Designing an antibody Fv against a gamma-glutamylcyclotransferase

The target is a gamma-glutamylcyclotransferase from Planctomycetota, possibly a single domain of the protein. Its site is made largely of loops and short helical stretches, where basic and acidic side chains lie among hydrophobic ones.

Target sequence: MKPLLAVYGLLRRGERLSGILRESRLLETTTLPGFDLYDLGDYPAAVPGTGGITVEVYELPGDSLLALLDEAEGVHEVPPLYRRERVGEWHLYLYARPLVGSPRIPSGDWLA

Starting Fv: VH: EVQLVESGGGVVQPGRSLRLSCAASGFTISNPAIHWVRQAPGRGLEWVAVIERRRGEKHYVDSVKGRFTISRDNSKNTLYLQMNSLRAEDTAVYFCASEVVQDDNYLEYWGQGTLVTVSS VL: DIQMTQSPSSLSASVGDRVTITCRASQSFYRVVNWYQQKPGKAPNLLIFANSLLESGVPSRFSGSGSGTEFTLTISSLQPEDFAAYYCLQNYGDVATFGQGTRLEIK

All structures and binding outcomes here come from prediction, and none is measured. Binder residues always carry the label VH or VL, and unlabelled residues belong to the target. Numbering runs sequentially along each chain, without a standard antibody scheme. Each variant is compared with the reference, the best design so far, beginning with the starting Fv.

What does VL Asp94Tyr do? This CDR-L3 aspartate has a backbone hydrogen bond with Asp42, but also puts one negative charge near another.

Prediction: The change is predicted to strengthen binding, and the variant becomes the reference. The tyrosine lies against Gly41 and Asp42 and hydrogen-bonds to the Gly41 backbone. Relief of repulsion and added packing probably both help.

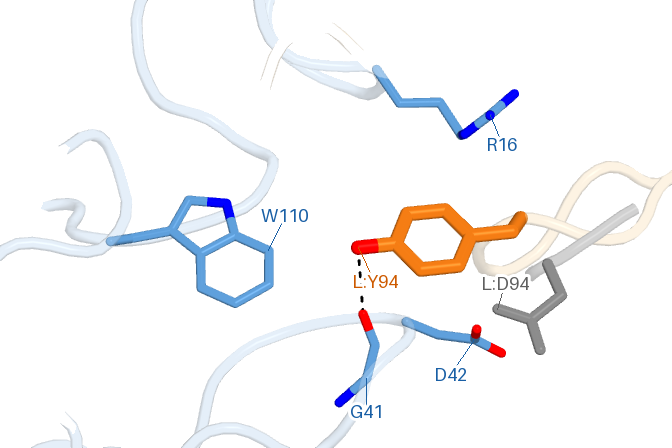
VL Asp94Tyr near Arg16, Gly41, Asp42 and Trp110, with the old side chain gray, the new one orange and target residues blue. These views use one predicted model apiece and draw its polar contacts as dashes; only those that persist from model to model count as bonds in the text.

How does VH Val100Ser fare? The valine, in CDR-H3, has no lasting contact with the target.

Prediction: It is far inferior by the score. Serine makes no lasting contact either, but the pose shifts and the salt bridge from VH Arg54 to Asp39 is among the losses. The valine may support the loop's shape from within.

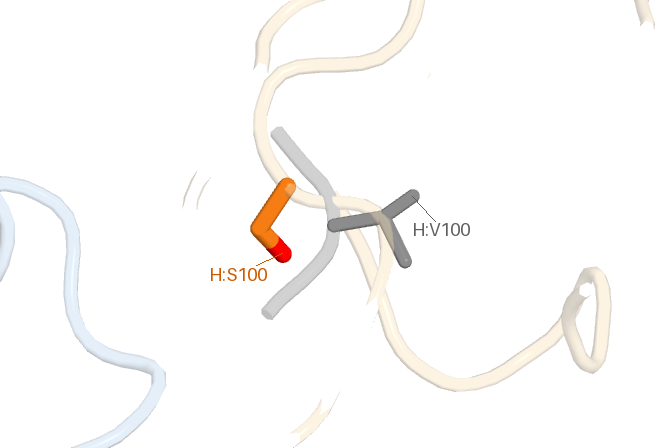
VH Val100Ser, with no target residue near enough to draw.

What follows from VL Asn91Asp? In the reference, this CDR-L3 asparagine only grazes Arg16.

Prediction: The change is predicted to weaken binding. Aspartate rests against Arg16 without forming a salt bridge, and VL Tyr92 loses its contact with Tyr43. A charge with no proper partner may be costly here.

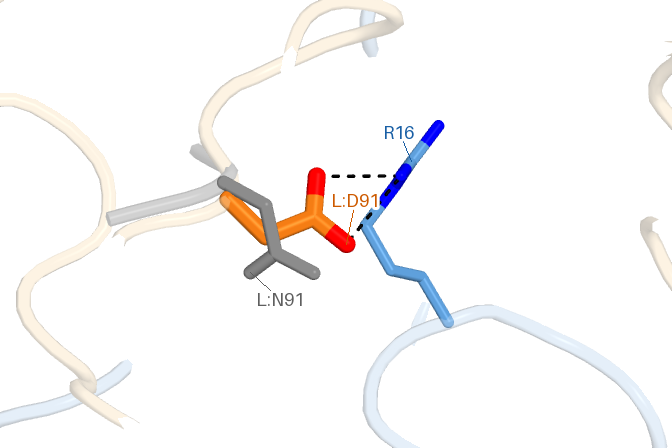
VL Asn91Asp beside Arg16.

What about VL Val32Leu? The CDR-L1 valine sits against Ala72.

Prediction: It is predicted to be tolerated, with about the same result, and the reference stays. Leucine reaches Leu17 as well as Ala72, while VH Tyr106 loses touch with Gly19 and Arg22. The gains and losses may cancel.

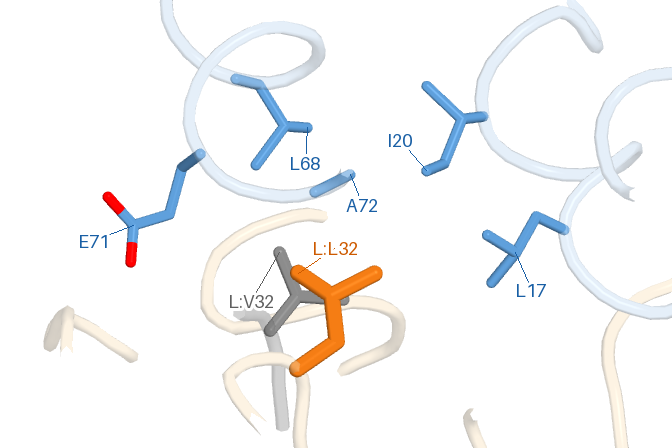
VL Val32Leu among Leu17, Ile20, Leu68, Glu71 and Ala72.

What is the effect of VL Ser52Tyr? The CDR-L2 serine just brushes Leu68.

Prediction: The change is predicted to be severely damaging. Tyrosine does press against Leu68, and VL Arg31 adds packing with Glu77, so the contacts do not explain the drop.

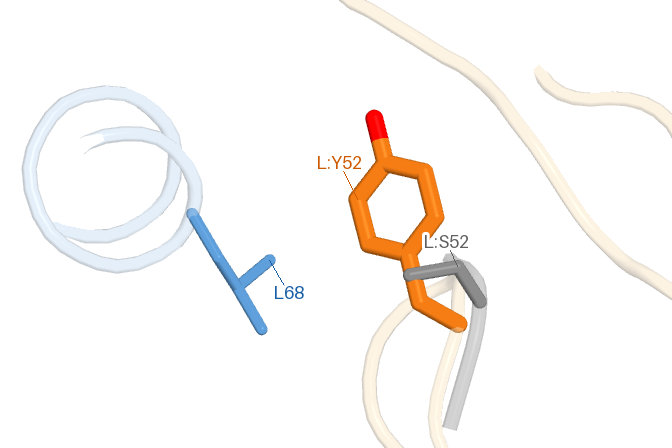
VL Ser52Tyr beside Leu68.

How does VL Asn91Phe compare? It puts a large ring where the asparagine lightly meets Arg16.

Prediction: This variant is inferior by the score. Phenylalanine finds no stable contact, the pose moves, and CDR-H2 loses bonds to Arg13, Arg16 and Asp39. Taken with the aspartate result, this suggests a position suited to a small, neutral side chain.

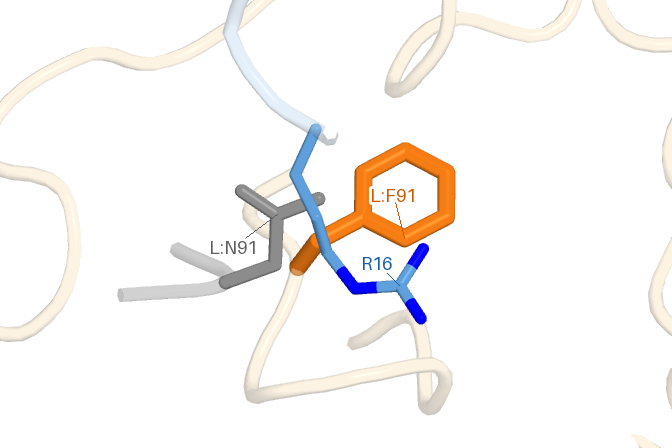
VL Asn91Phe near Arg16.

What happens with VH Arg54Leu? This CDR-H2 arginine forms a salt bridge with Asp39, lies against Trp110 and hydrogen-bonds to its backbone.

Prediction: Binding is predicted to weaken. Leucine contacts Leu111 instead, and VH Arg53 trades its bond with the Arg13 backbone for a salt bridge with Glu15. Hydrophobic contact alone seems a poor substitute for arginine's charge and hydrogen bonding.

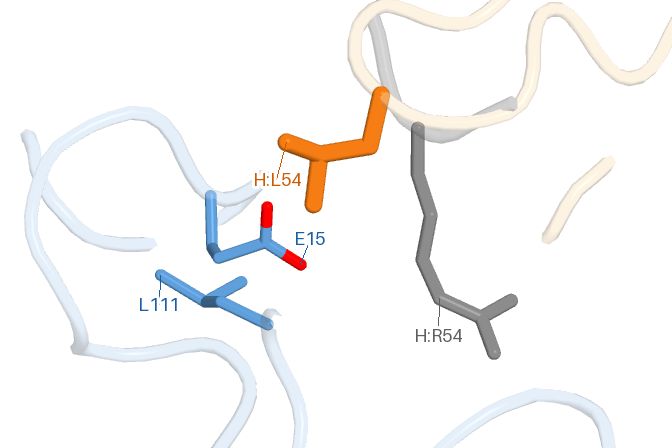
VH Arg54Leu near Glu15 and Leu111, with the old binder laid onto the new pose.

And VH Arg53Thr? The arginine here hydrogen-bonds to the backbone of Arg13.

Prediction: The change is predicted to be damaging. Threonine holds no contact with the target, probably because it is too short, and VL Tyr94 also loses its hold on Gly41.

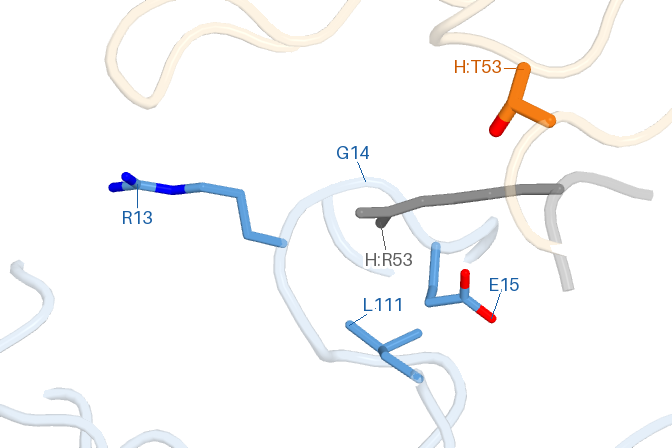
VH Arg53Thr near Arg13, Gly14, Glu15 and Leu111.

What does VH Glu52Arg do? It reverses the charge of a CDR-H2 glutamate that forms a salt bridge with Arg16.

Prediction: The variant is superior by the score and becomes the reference. The new arginine lies against Arg16 despite their like charges. VH Asp103 gains a salt bridge with Arg13, VH Leu107 meets Arg22, and VL Tyr92 gains a backbone hydrogen bond with Arg16, while VH Tyr106 loses its packing. Arginines can stack, but the benefit may come as much from this wider rearrangement.

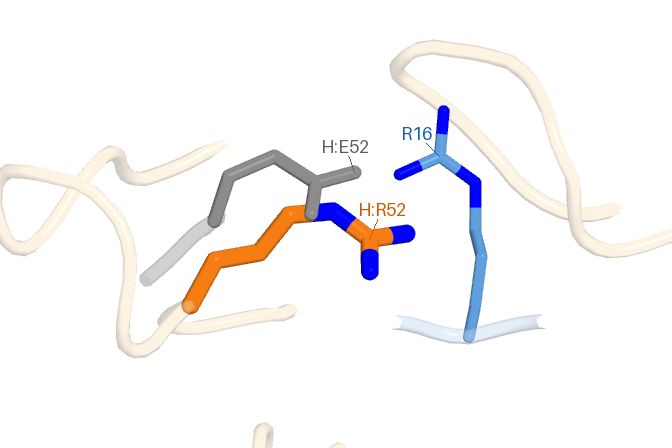
VH Glu52Arg beside Arg16.

How does VL Phe49Ser fare? This framework phenylalanine covers Gly19 and Ile20 on a target helix.

Prediction: It is predicted to weaken binding. Serine hydrogen-bonds to Arg22 but gives up the helix packing, and the new contacts of VH Asp103 and VH Leu107 disappear. A polar bond apparently cannot replace the ring's flat surface.

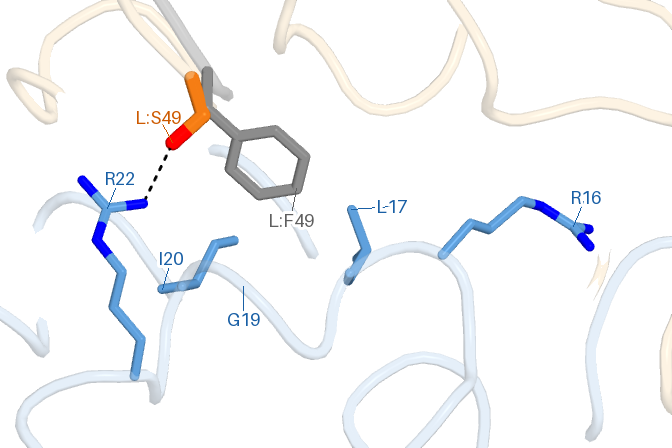
VL Phe49Ser near Arg16, Leu17, Gly19, Ile20 and Arg22.

What about VL Phe49Trp, which enlarges the ring lying over Gly19 and Ile20?

Prediction: It is far inferior by the score. Tryptophan only skims Arg16 and Arg22, and the salt bridge from VH Asp103 to Arg13 goes. The larger ring probably cannot settle where phenylalanine does.

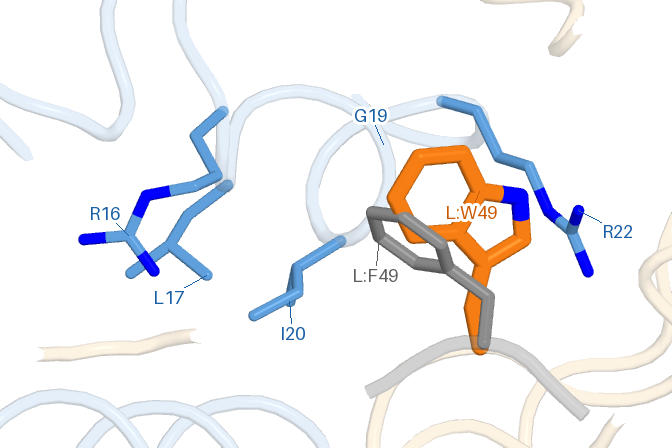
VL Phe49Trp near Arg16, Leu17, Gly19, Ile20 and Arg22.

What follows from VL Ser28Trp? The CDR-L1 serine makes only glancing contact with Glu77.

Prediction: The change is predicted to be damaging. Tryptophan finds no lasting partner, so it may simply leave a large hydrophobic group exposed, though the contacts give little explanation.

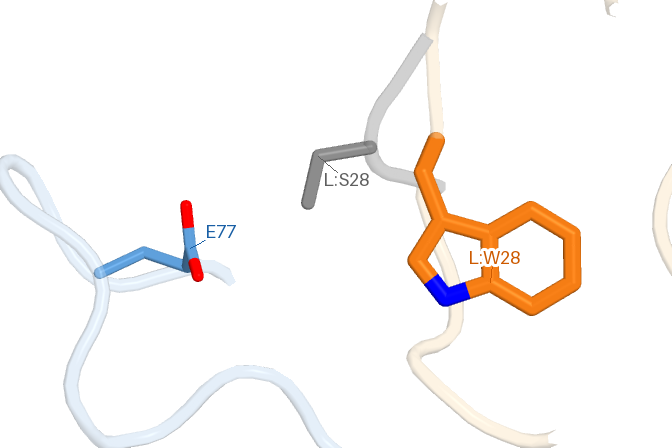
VL Ser28Trp near Glu77.

What is the effect of VL Phe49Asp? It replaces the ring on Gly19 and Ile20 with a short acidic side chain.

Prediction: Binding is predicted to weaken greatly. Aspartate forms a salt bridge with Arg22, but the helix packing is lost, as are the contacts of VH Asp103 with Arg13 and VH Leu107 with Arg22. Here too, shape seems to matter more than a polar bond.

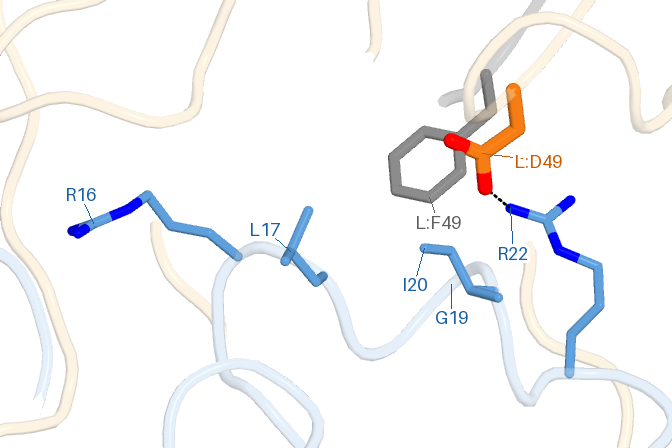
VL Phe49Asp near Arg16, Leu17, Gly19, Ile20 and Arg22.

How does VL Leu54Ala compare? The CDR-L2 leucine hydrogen-bonds to Arg22 through its backbone.

Prediction: It is about level by the score and is not carried forward. Alanine keeps only a faint contact with Arg22, while VL Tyr92 gains a hydrogen bond to the Ala72 backbone. The leucine side chain appears to contribute little.

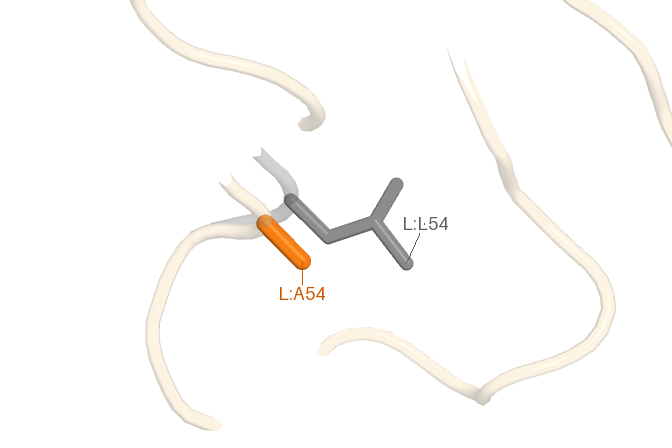
VL Leu54Ala, with no target residue near enough to draw.

What happens with VL Val32Glu? It brings a charge to the position where valine rests on Ala72.

Prediction: The change is predicted to be highly damaging, and no reliable pose emerges, so its contacts are unknown. Since leucine is tolerated, a plausible cause is an acid forced against a hydrophobic patch, close to Glu71.

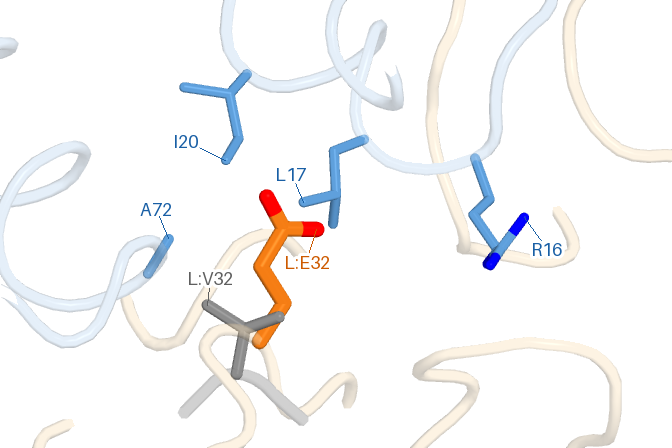
VL Val32Glu, laid onto the earlier design's pose, near Arg16, Leu17, Ile20 and Ala72.

And VH Arg52Val? The arginine lies against Arg16, positive charge beside positive charge.

Prediction: The variant is inferior by the score. Valine makes no stable contact, and the gains of VH Asp103, VH Leu107 and VL Tyr92 that came with arginine vanish. Arginine outdoes both glutamate and valine, perhaps because its long side chain supports that arrangement.

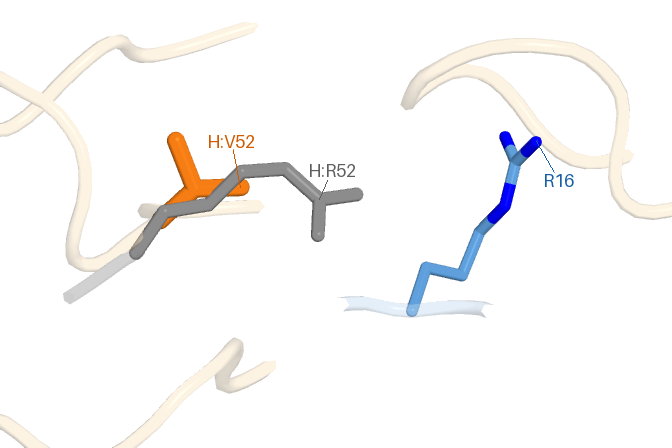
VH Arg52Val near Arg16.

What does VL Tyr30Arg do? This CDR-L1 tyrosine has no persistent contact with the target.

Prediction: The change is predicted to be advantageous, and the variant becomes the reference. Arginine forms a salt bridge with Glu73, hydrogen-bonds to the Ala72 backbone and lies against Ala72 and Leu81. Alongside it, VL Phe29 reaches Leu81 and VL Arg31 bonds to the backbones of Glu71 and His76, although VL Tyr92 loses its bond with Arg16. A long, positive side chain likely anchors the loop on this acidic stretch.

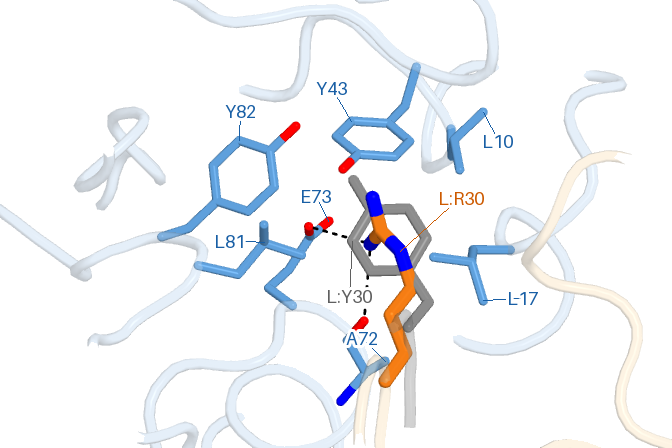
VL Tyr30Arg near Tyr43, Ala72, Glu73, Leu81 and Tyr82.

How does VL Phe49Leu fare? In the current reference, the ring contacts Leu17, Gly19 and Ile20.

Prediction: It is predicted to weaken binding. Leucine keeps only Gly19, VH Leu107 leaves Arg22, and VL Tyr92 and VL Gly93 lose contacts with Arg16. Hydrophobicity alone seems insufficient, and phenylalanine's size and flatness appear to fit best.

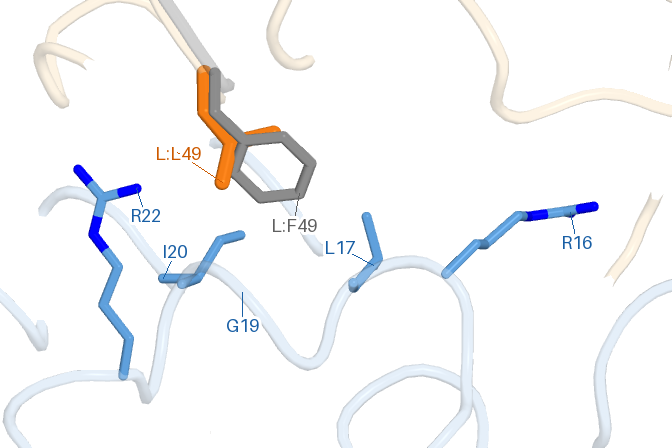
VL Phe49Leu near Arg16, Leu17, Gly19, Ile20 and Arg22.

The best design overall carries VL Asp94Tyr, VH Glu52Arg and VL Tyr30Arg. It is far superior to the starting Fv by the score, and its interface is predicted with confidence.

Final Fv: VH: EVQLVESGGGVVQPGRSLRLSCAASGFTISNPAIHWVRQAPGRGLEWVAVIRRRRGEKHYVDSVKGRFTISRDNSKNTLYLQMNSLRAEDTAVYFCASEVVQDDNYLEYWGQGTLVTVSS VL: DIQMTQSPSSLSASVGDRVTITCRASQSFRRVVNWYQQKPGKAPNLLIFANSLLESGVPSRFSGSGSGTEFTLTISSLQPEDFAAYYCLQNYGYVATFGQGTRLEIK

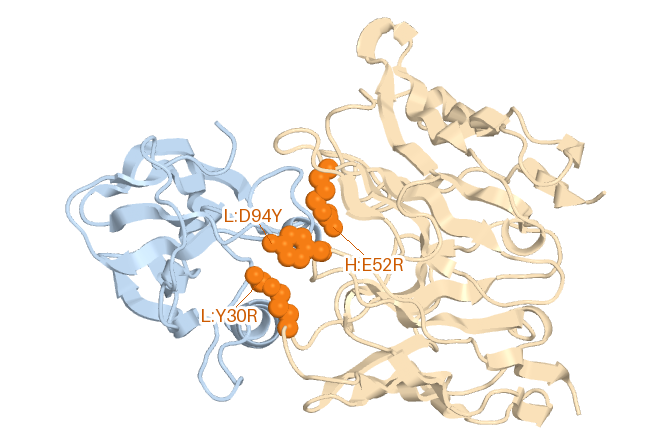
The whole final complex, with the target pale blue, the binder pale orange and side chains that differ from the start as orange spheres.

For this target, the predictions favor arginines facing the acidic patches. VL Arg30 and VL Arg31 pair with Glu73 and Glu77, and VH Arg54 and VH Arg55 with Asp39, though VL Arg31 and VH Arg55 are never varied. Arginine is also preferred at VH 53, where it reaches the Arg13 backbone, and at VH 52, despite the nearby Arg16. Beside Gly41 and Asp42, neutral tyrosine at VL 94 is favored over an acid.

On the hydrophobic surface, the predictions favor phenylalanine at VL 49, over Leu17, Gly19 and Ile20, and valine or leucine at VL 32, against Ala72. They also favor keeping the small, neutral VL Asn91, and VH Val100 even though it makes no direct contact. They disfavor acids at VL 32, 49 and 91, and the bulky rings tried at VL 28, 52 and 91, as well as tryptophan at VL 49. A new salt bridge or contact does not by itself improve predicted binding, so each change is best judged by what happens across the whole interface.